# Substitutions in a nanobody against riboflavin kinase

The target is riboflavin kinase: MSDTFEILNRRLKTSPFMVQGEVVKGFGRGSKELGIPTANFPEIVVKDIPSELSAGVYYGWSRVDNGEIYKMVLSIGWNPFYKNEKKSMETHILHEFDSDFYGSTLRIVMTGYIRPELNFGSLTELVDAIKNDIAIAQSSLEKSDHISHRFLEFIQKEI

The starting binder is a nanobody: QLQLVESGGGLVQPGGSLRLSCEASGFTVSDYNIYWYRQAPGKQRELVAFIDDYGDTEYADSVKGRFTISRDNAKNTVYLQMNSLRPEDTAIYYCAKDFDWSAPNLKYWGKGTPVTVSS

Computed backbone of the complex, before any changes:
């Protein structure tokens, strides 16, 4: 297991990254070709991601407005010219909604790290990798036994 | 059914200008990062510019101040305005889109449009 893997997971266990924002771009990127819909935050939210969170795939919890709390998988990507600048934060909520929810408030709590960015030879390989990320997220979140008070207050509070 | 169709390439003298177009079908350009790459003969393909899904633009150092990428969402088209062209800008120019930030090397490519800068 790499040092980066252990460091990021330890950090997120003790201090989960929590963010809230309006859904401005969902079902666009990755949803039509991949069959894996995403919900996206405004750019200012994305630019506030801590620099020590590497690009890659993470897992955690999400909530749309005052709805139910669902597991999520999150992809963080970097600027291809400047590796210290985040350019995307795409949230895949592990729940099928009846309709899109643009303009809704999305809250997420990141609790773990799955993998770095990878090179794929085909779209099929990418889709398979994302499905595996989902399986890892589901297993890991079912075994989560440590919940900080900040996490509970942030995600469970009515807004 | 994804398509990226580049046009606007041609022969131009040094110091001249060209505007390349990349018309997309099968997806909405404003939902993705759209890239311009170029490949000179005998060289590897290199990133020239991109416009992200928020509308922000970035450029390779070699073209800053001379090239401008822009997007017309109503026409589902991305442009590359190339000014002050030099012989070293001679290349086949390709439009591309990504799929996912976690897979930065996987892209869908257009067929390319050739640009020749010579006297």
């Amino acid at each position: 297991m790499s040092d980066t893997f252990e460091i990021l997971n330890r950090r997120l266990k003790t201090s989960p990254f929590m963010v809230q924002g309006e859904v401005v771009k969902g079902f666009g990127r990755g949803s039509k070709e991949l069959g894996i819909p995403t919900a996206n935050f405004p750019e200012i939210v994305v630019k506030d991601i801590p620099s020590e969170l590497s690009a890659g795939v993470y897992y955690g919890w999400s909530r749309v407005d005052n709805g139910e709390i669902y597991k999520m998988v999150l992809s963080i990507g970097w600027n291809p010219f400047y590796k210290n600048e985040k350019k995307s934060m795409e949230t895949h909520i592990l729940h099928e909604f009846d309709s899109d929810f643009y303009g809704s408030t999305l809250r997420i709590v990141m609790t773990g790290y799955i993998r770095p960015e990878l090179n794929f030879g085909s779209l099929t390989e990418l889709v398979d990798a994302i499905k595996n990320d989902i399986a890892i997220a589901q297993s890991s979140l079912e075994k989560s036994d440590h919940i900080s008070h900040r996490f509970l207050e942030f995600i469970q509070k009515e807004i | 059914q994804l398509q990226l169709v580049e046009s606007g390439g041609g022969l131009v003298q040094p110091g001249g200008s060209l505007r390349l177009s990349c018309e997309a079908s099968g997806f909405t350009v404003s939902d993705y990062n759209i890239y311009w790459y170029r490949q000179a003969p005998g060289k590897q393909r290199e990133l020239v510019a991109f416009i992200d899904d928020y509308g922000d633009t970035e450029y390779a150092d070699s073209v800053k101040g001379r090239f401008t990428i822009s997007r017309d969402n109503a026409k589902n088209t991305v442009y590359l305005q190339m000014n002050s062209l030099r012989p070293e800008d001679t290349a086949i120019y390709y439009c591309a889109k990504d799929f996912d930030w976690s897979a930065p090397n996987l892209k869908y490519w257009g067929k390319g449009t050739p640009v020749t800068v010579s006297s």

The site combines strand residues, including Val73, Ser75, Glu90 and His92, with a helix bearing Leu123, Leu126, Ile130 and Asp133. Target loops supply Gly30, Phe81, Tyr82 and Phe120, and another helix contributes Glu43. Numbering is sequential along each chain and follows no antibody scheme. All structures and changes in binding described here are computed, not measured.

## 1. D52R and P104N

Together, D52R in CDR2 and P104N in CDR3 give a stronger predicted binder than the starting design. Asp52 pairs with target Lys87 but lies near the like-charged Glu43, whereas Arg52 only grazes target Asn79. Position 104 shifts from target Glu117 to Phe120 and Leu126. Relief of repulsion may help, although this mutant cannot separate the two effects. Both substitutions enter the baseline, the best design so far.

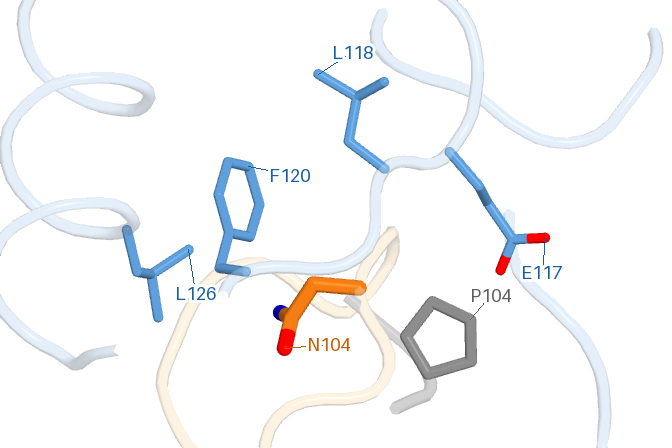
P104N, with the old side chain gray, the new one orange, and target Glu117, Phe120 and Leu126 blue. Only one of the repeated predictions is pictured each time, with dashes for its possible hydrogen bonds; a bond that most other predictions lack is treated as absent in the text.

## 2. D100W

The D100W mutant's affinity is estimated to be lower than the baseline's. Asp100, in CDR3, rests against target Gly30 and Ser31 and hydrogen bonds to the Ser31 backbone. Tryptophan may be too bulky beside this loop, but the mutant cannot be placed reliably enough to tell. The baseline stands.

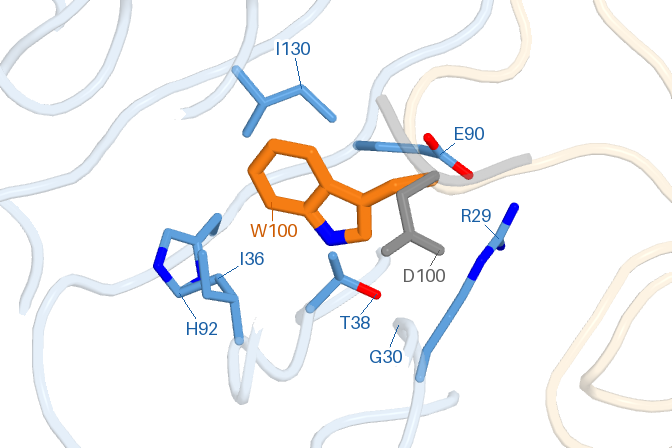
D100W with target Arg29, Gly30, Ile36 and Glu90.

## 3. S102R and L106F

For predicted binding, the CDR3 pair S102R and L106F is strongly detrimental. In the baseline, the backbone of Ser102 bonds to target Glu90, while Leu106 lies against target Ser122, Leu123 and Leu126. Either larger side chain could cause crowding, though there is no dependable model of the new contacts. Neither is kept.

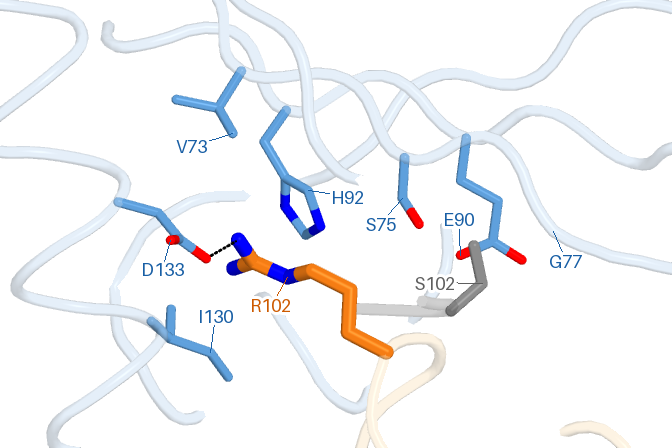
S102R with target Ser75, Glu90, His92 and Asp133.

## 4. Y32R and F50Y

Carrying Y32R and F50Y, the binder is expected to be impaired relative to the baseline. Tyr32, in CDR1, only brushes target Gly30 and Glu33, and Phe50, in CDR2, sits against target Pro80 and Phe81. The mutant's placement is uncertain, leaving the loss unexplained. Both substitutions are dropped.

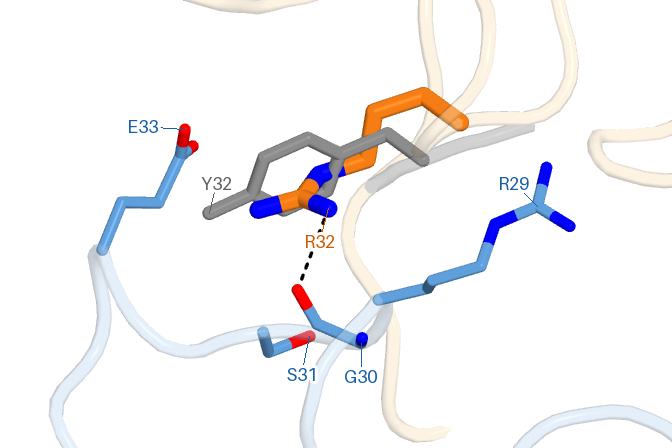
Y32R with target Arg29, Gly30, Ser31 and Glu33.

## 5. F50D

The F50D mutant is predicted to bind far less tightly than the baseline. Phe50 offers a nonpolar face to the rings of target Pro80 and Phe81. No reliable arrangement emerges for the mutant, but a small carboxylate that is costly to remove from water is probably a poor substitute. Phe50 stays.

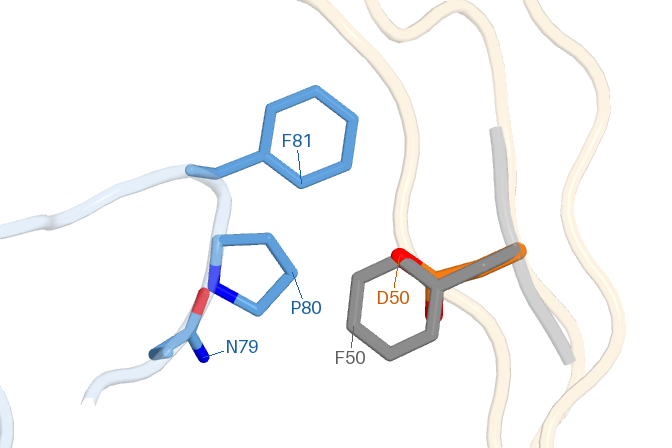
F50D laid onto the earlier design's pose, with target Asn79, Pro80 and Phe81.

## 6. W101E

In the W101E mutant, modelled recognition of the target is poorer than in the baseline. Trp101, in CDR3, contacts target Val73, His92, Ile130 and Ile134 and hydrogen bonds to Asp133. Glu101 instead forms a salt bridge with target Lys87 and a hydrogen bond to Ser88, close to the negative Glu90. These polar contacts apparently cannot repay the lost packing, and Trp101 is retained.

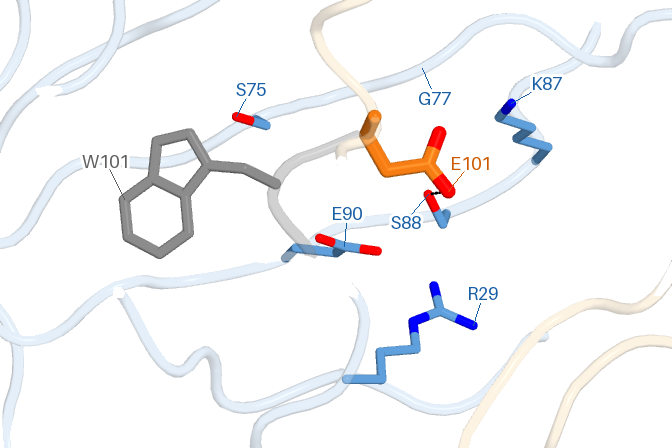
W101E, with the old binder laid onto the new pose beside target Lys87, Ser88 and Glu90.

## 7. D100G

As a variant of the baseline, D100G is a stronger predicted binder. Gly100 gives up the aspartate's contacts with target Gly30 and Ser31 and scarcely reaches Glu90, while binder Ala103 settles against target Phe120 and Leu126. Since tryptophan fares poorly here, small size or backbone freedom may help CDR3 seat itself. D100G joins the baseline.

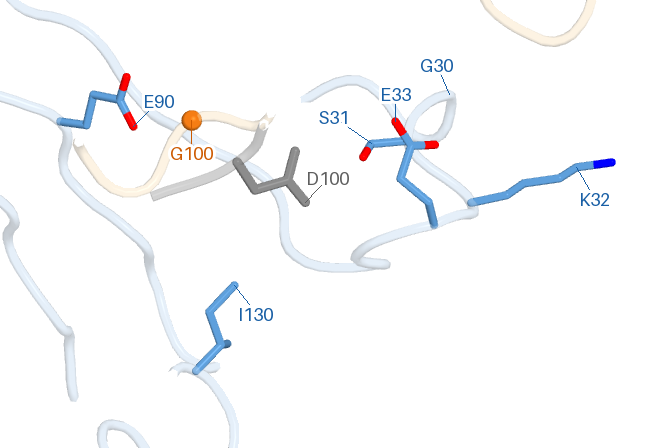
D100G with target Gly30, Ser31 and Glu90.

## 8. F99Y

The F99Y mutant's estimated affinity is close to that of the baseline. Either ring at this CDR3 position meets target Glu33 and Leu123, and tyrosine also reaches Leu126. The hydroxyl seems tolerated without offering an advantage, so Phe99 remains.

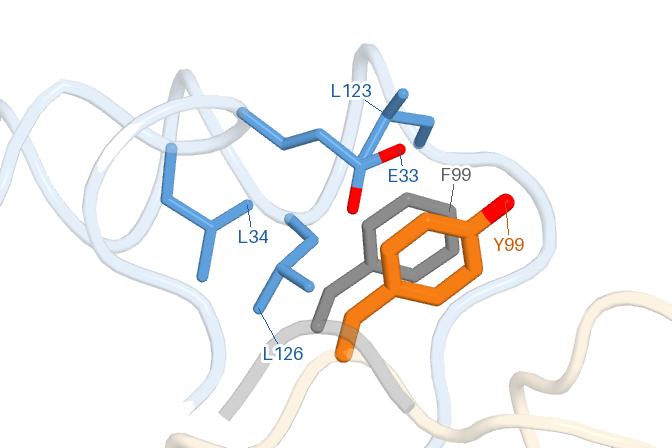
F99Y with target Glu33, Leu123 and Leu126.

## 9. D31H and N104Y

Combining D31H with N104Y is computed to be highly detrimental to binding. Position 31, in CDR1, makes only glancing contact, with target Gly30 before and Gly26 and Arg29 after. Asn104 lightly touches target Trp78 and Glu117, whereas Tyr104 lies along Glu117, Leu118 and Asn119 and hydrogen bonds to the last. Binder Trp101 loses target Ile134, but the contacts do not readily explain so large a decline. The baseline is unchanged.

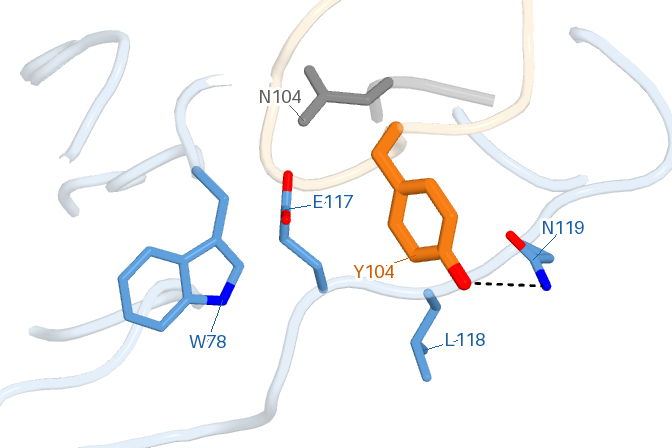
N104Y with target Trp78, Glu117, Leu118 and Asn119.

## 10. F50Y and N105V

With F50Y and N105V, the nanobody is impaired in predicted binding. Tyr50 preserves the packing against target Pro80 and Phe81. In CDR3, Val105 still touches target Asn119 but lacks the amide that bonds to the Phe120 backbone. Binder Trp101 also loses its bond to target Asp133. These lost bonds may matter, though neither substitution can be blamed alone. Neither is carried forward.

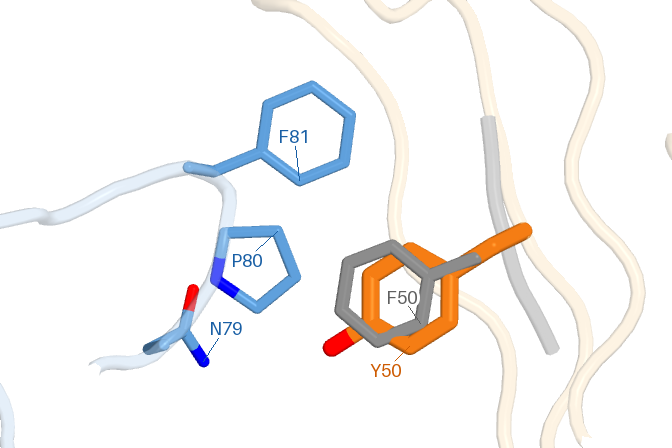
F50Y with target Asn79, Pro80 and Phe81.

## 11. E58Y

The E58Y mutant is modelled to bind more tightly than the baseline. Glu58, in CDR2, hydrogen bonds to target Asn79 and touches Phe81. Tyr58 gives up that bond and packs against both Phe81 and Tyr82, while binder Phe50 exchanges target Pro80 for Asn79 and Tyr82. A ring plausibly suits this aromatic loop better than a charge does. E58Y enters the baseline.

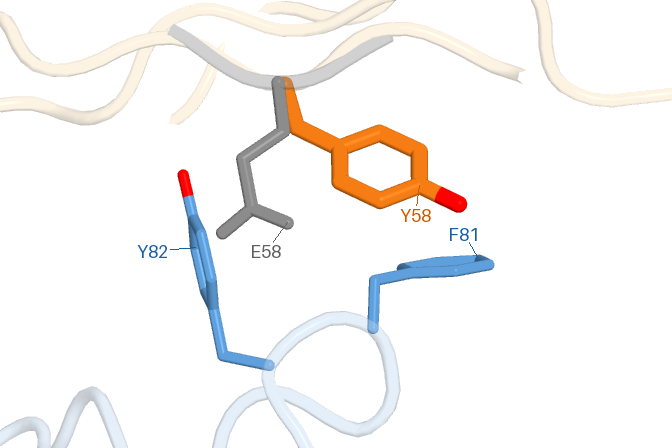
E58Y, with the old binder laid onto the new pose beside target Phe81 and Tyr82.

## 12. Y54D and D56T

In the CDR2 mutant carrying Y54D and D56T, predicted recognition is much poorer than in the baseline. Tyr54 bonds to the backbone of target Phe41 and rests on Pro42 and Glu43. Asp56, although near target Glu43, bonds to Tyr82 and forms a salt bridge with Lys86. Neither replacement holds a consistent contact, so either could account for the loss. Both are discarded.

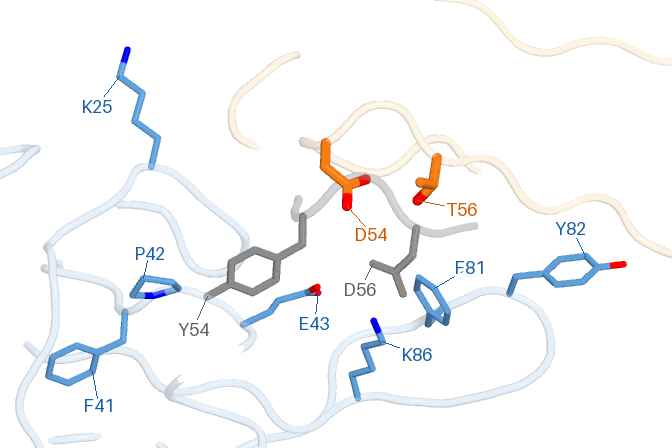
Y54D and D56T with target Phe41, Pro42, Glu43, Tyr82 and Lys86.

## 13. Y54D

On its own, Y54D gives a far weaker predicted binder than the baseline. Asp54 touches target Phe27, but loses the tyrosine's hydrogen bond and packing and brings a negative charge near target Glu43. Lost contact and repulsion probably both contribute, and a large decline evidently does not require D56T. Tyr54 stays.

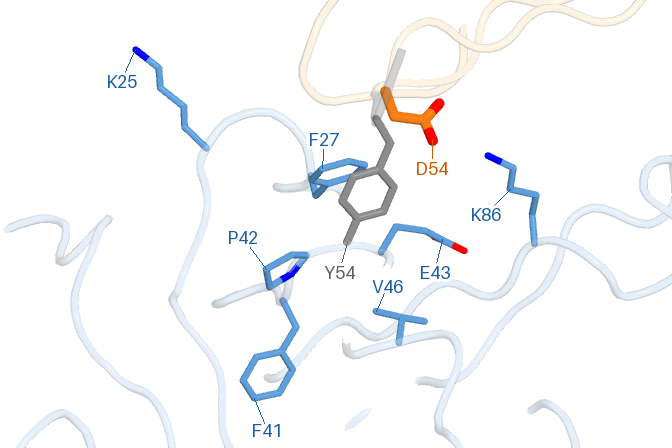
Y54D with target Phe27, Phe41, Pro42 and Glu43.

## 14. N104P

The affinity of the N104P mutant is estimated to be about that of the baseline. Restoring the starting proline trades a hydrogen bond to the backbone of target Trp78 for packing against Glu117. The exchange appears even, suggesting that asparagine is not essential in this setting. The baseline keeps Asn104.

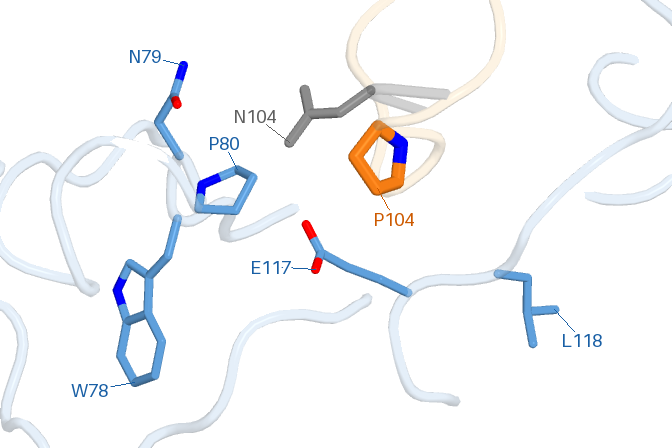
N104P with target Trp78, Glu117 and Leu118.

## 15. R52D

For predicted binding, the reversion R52D is detrimental. In the current baseline, Arg52 forms a salt bridge with target Glu43, lies against Tyr82 and the like-charged Lys86, and bonds to the Lys87 backbone. Asp52 pairs with target Lys86 and bonds to Tyr82, but confronts Glu43 with another negative charge. Taken with the neutral reversion at 104, this suggests that D52R supplies the gain in the first mutant. Arg52 is retained.

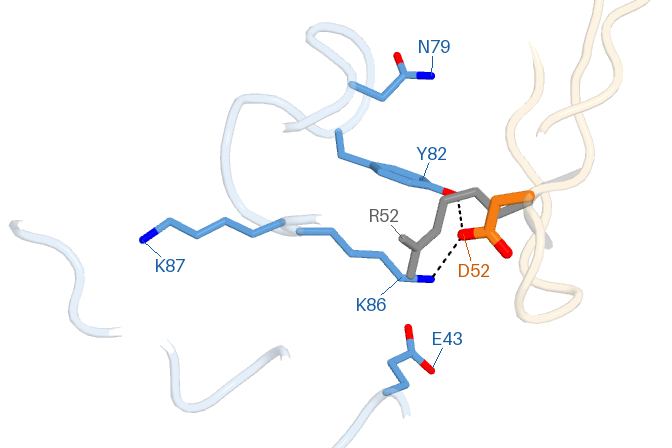
R52D with target Glu43, Tyr82, Lys86 and Lys87.

## 16. Y32H and D56E

Carrying Y32H and D56E, the binder is predicted to be impaired relative to the baseline. Tyr32 now contacts target Arg29 and Gly30 and bonds to the Gly30 backbone, whereas His32 keeps only the packing against Gly30. Glu56 loses the aspartate's links to target Tyr82 and Lys86 while remaining near Glu43. Either set of losses could be responsible, and neither substitution is kept.

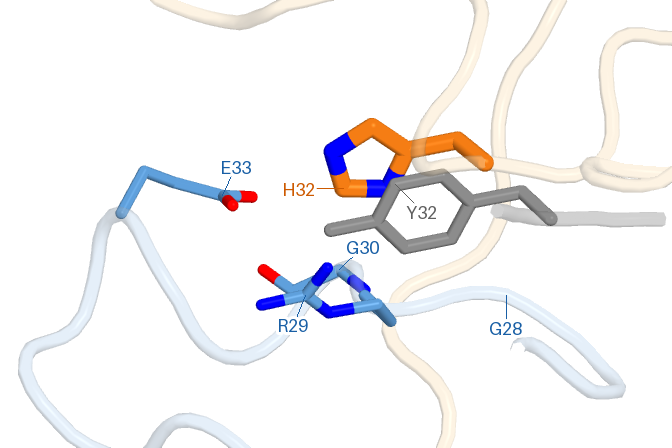
Y32H with target Arg29, Gly30 and Glu33.

## What the target wants from a binder

The best design carries D52R, E58Y, D100G and P104N: QLQLVESGGGLVQPGGSLRLSCEASGFTVSDYNIYWYRQAPGKQRELVAFIRDYGDTYYADSVKGRFTISRDNAKNTVYLQMNSLRPEDTAIYYCAKDFGWSANNLKYWGKGTPVTVSS

It is predicted to bind far better than the starting design, and its interface is modelled with moderate confidence.

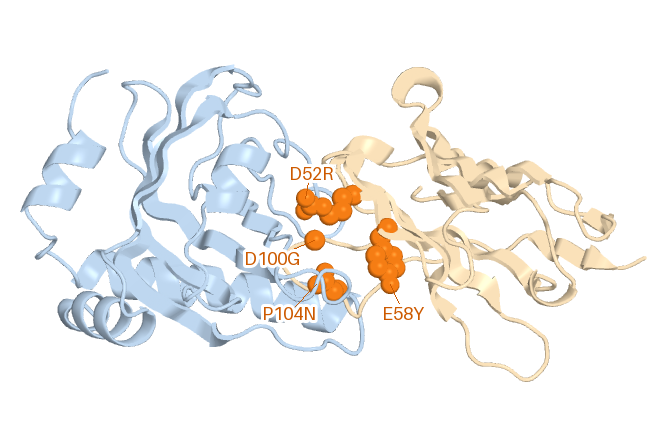
The whole final complex, with the target pale blue, the binder pale orange and the side chains that differ from the start as orange spheres.

In CDR2, the predictions favor aromatic side chains: Phe50 and Tyr58 against target Phe81 and Tyr82, and Tyr54 against target Pro42 and Glu43. They also favor arginine at binder position 52, where it can pair with that glutamate.

In CDR3, they favor glycine at 100, followed by a large Trp101 that reaches both the target's strands and its helix. Binder position 99 accepts phenylalanine or tyrosine, and 104 accepts asparagine or proline. Support for the binder's Tyr32, Asp56, Ser102, Asn105 and Leu106 is less direct, because each is changed only in a pair.

The predictions disfavor aspartate at binder positions 50, 52 and 54, tryptophan at 100 and glutamate at 101. A new salt bridge or a larger contact patch does not by itself ensure better predicted binding, so each must be weighed against the interactions it displaces.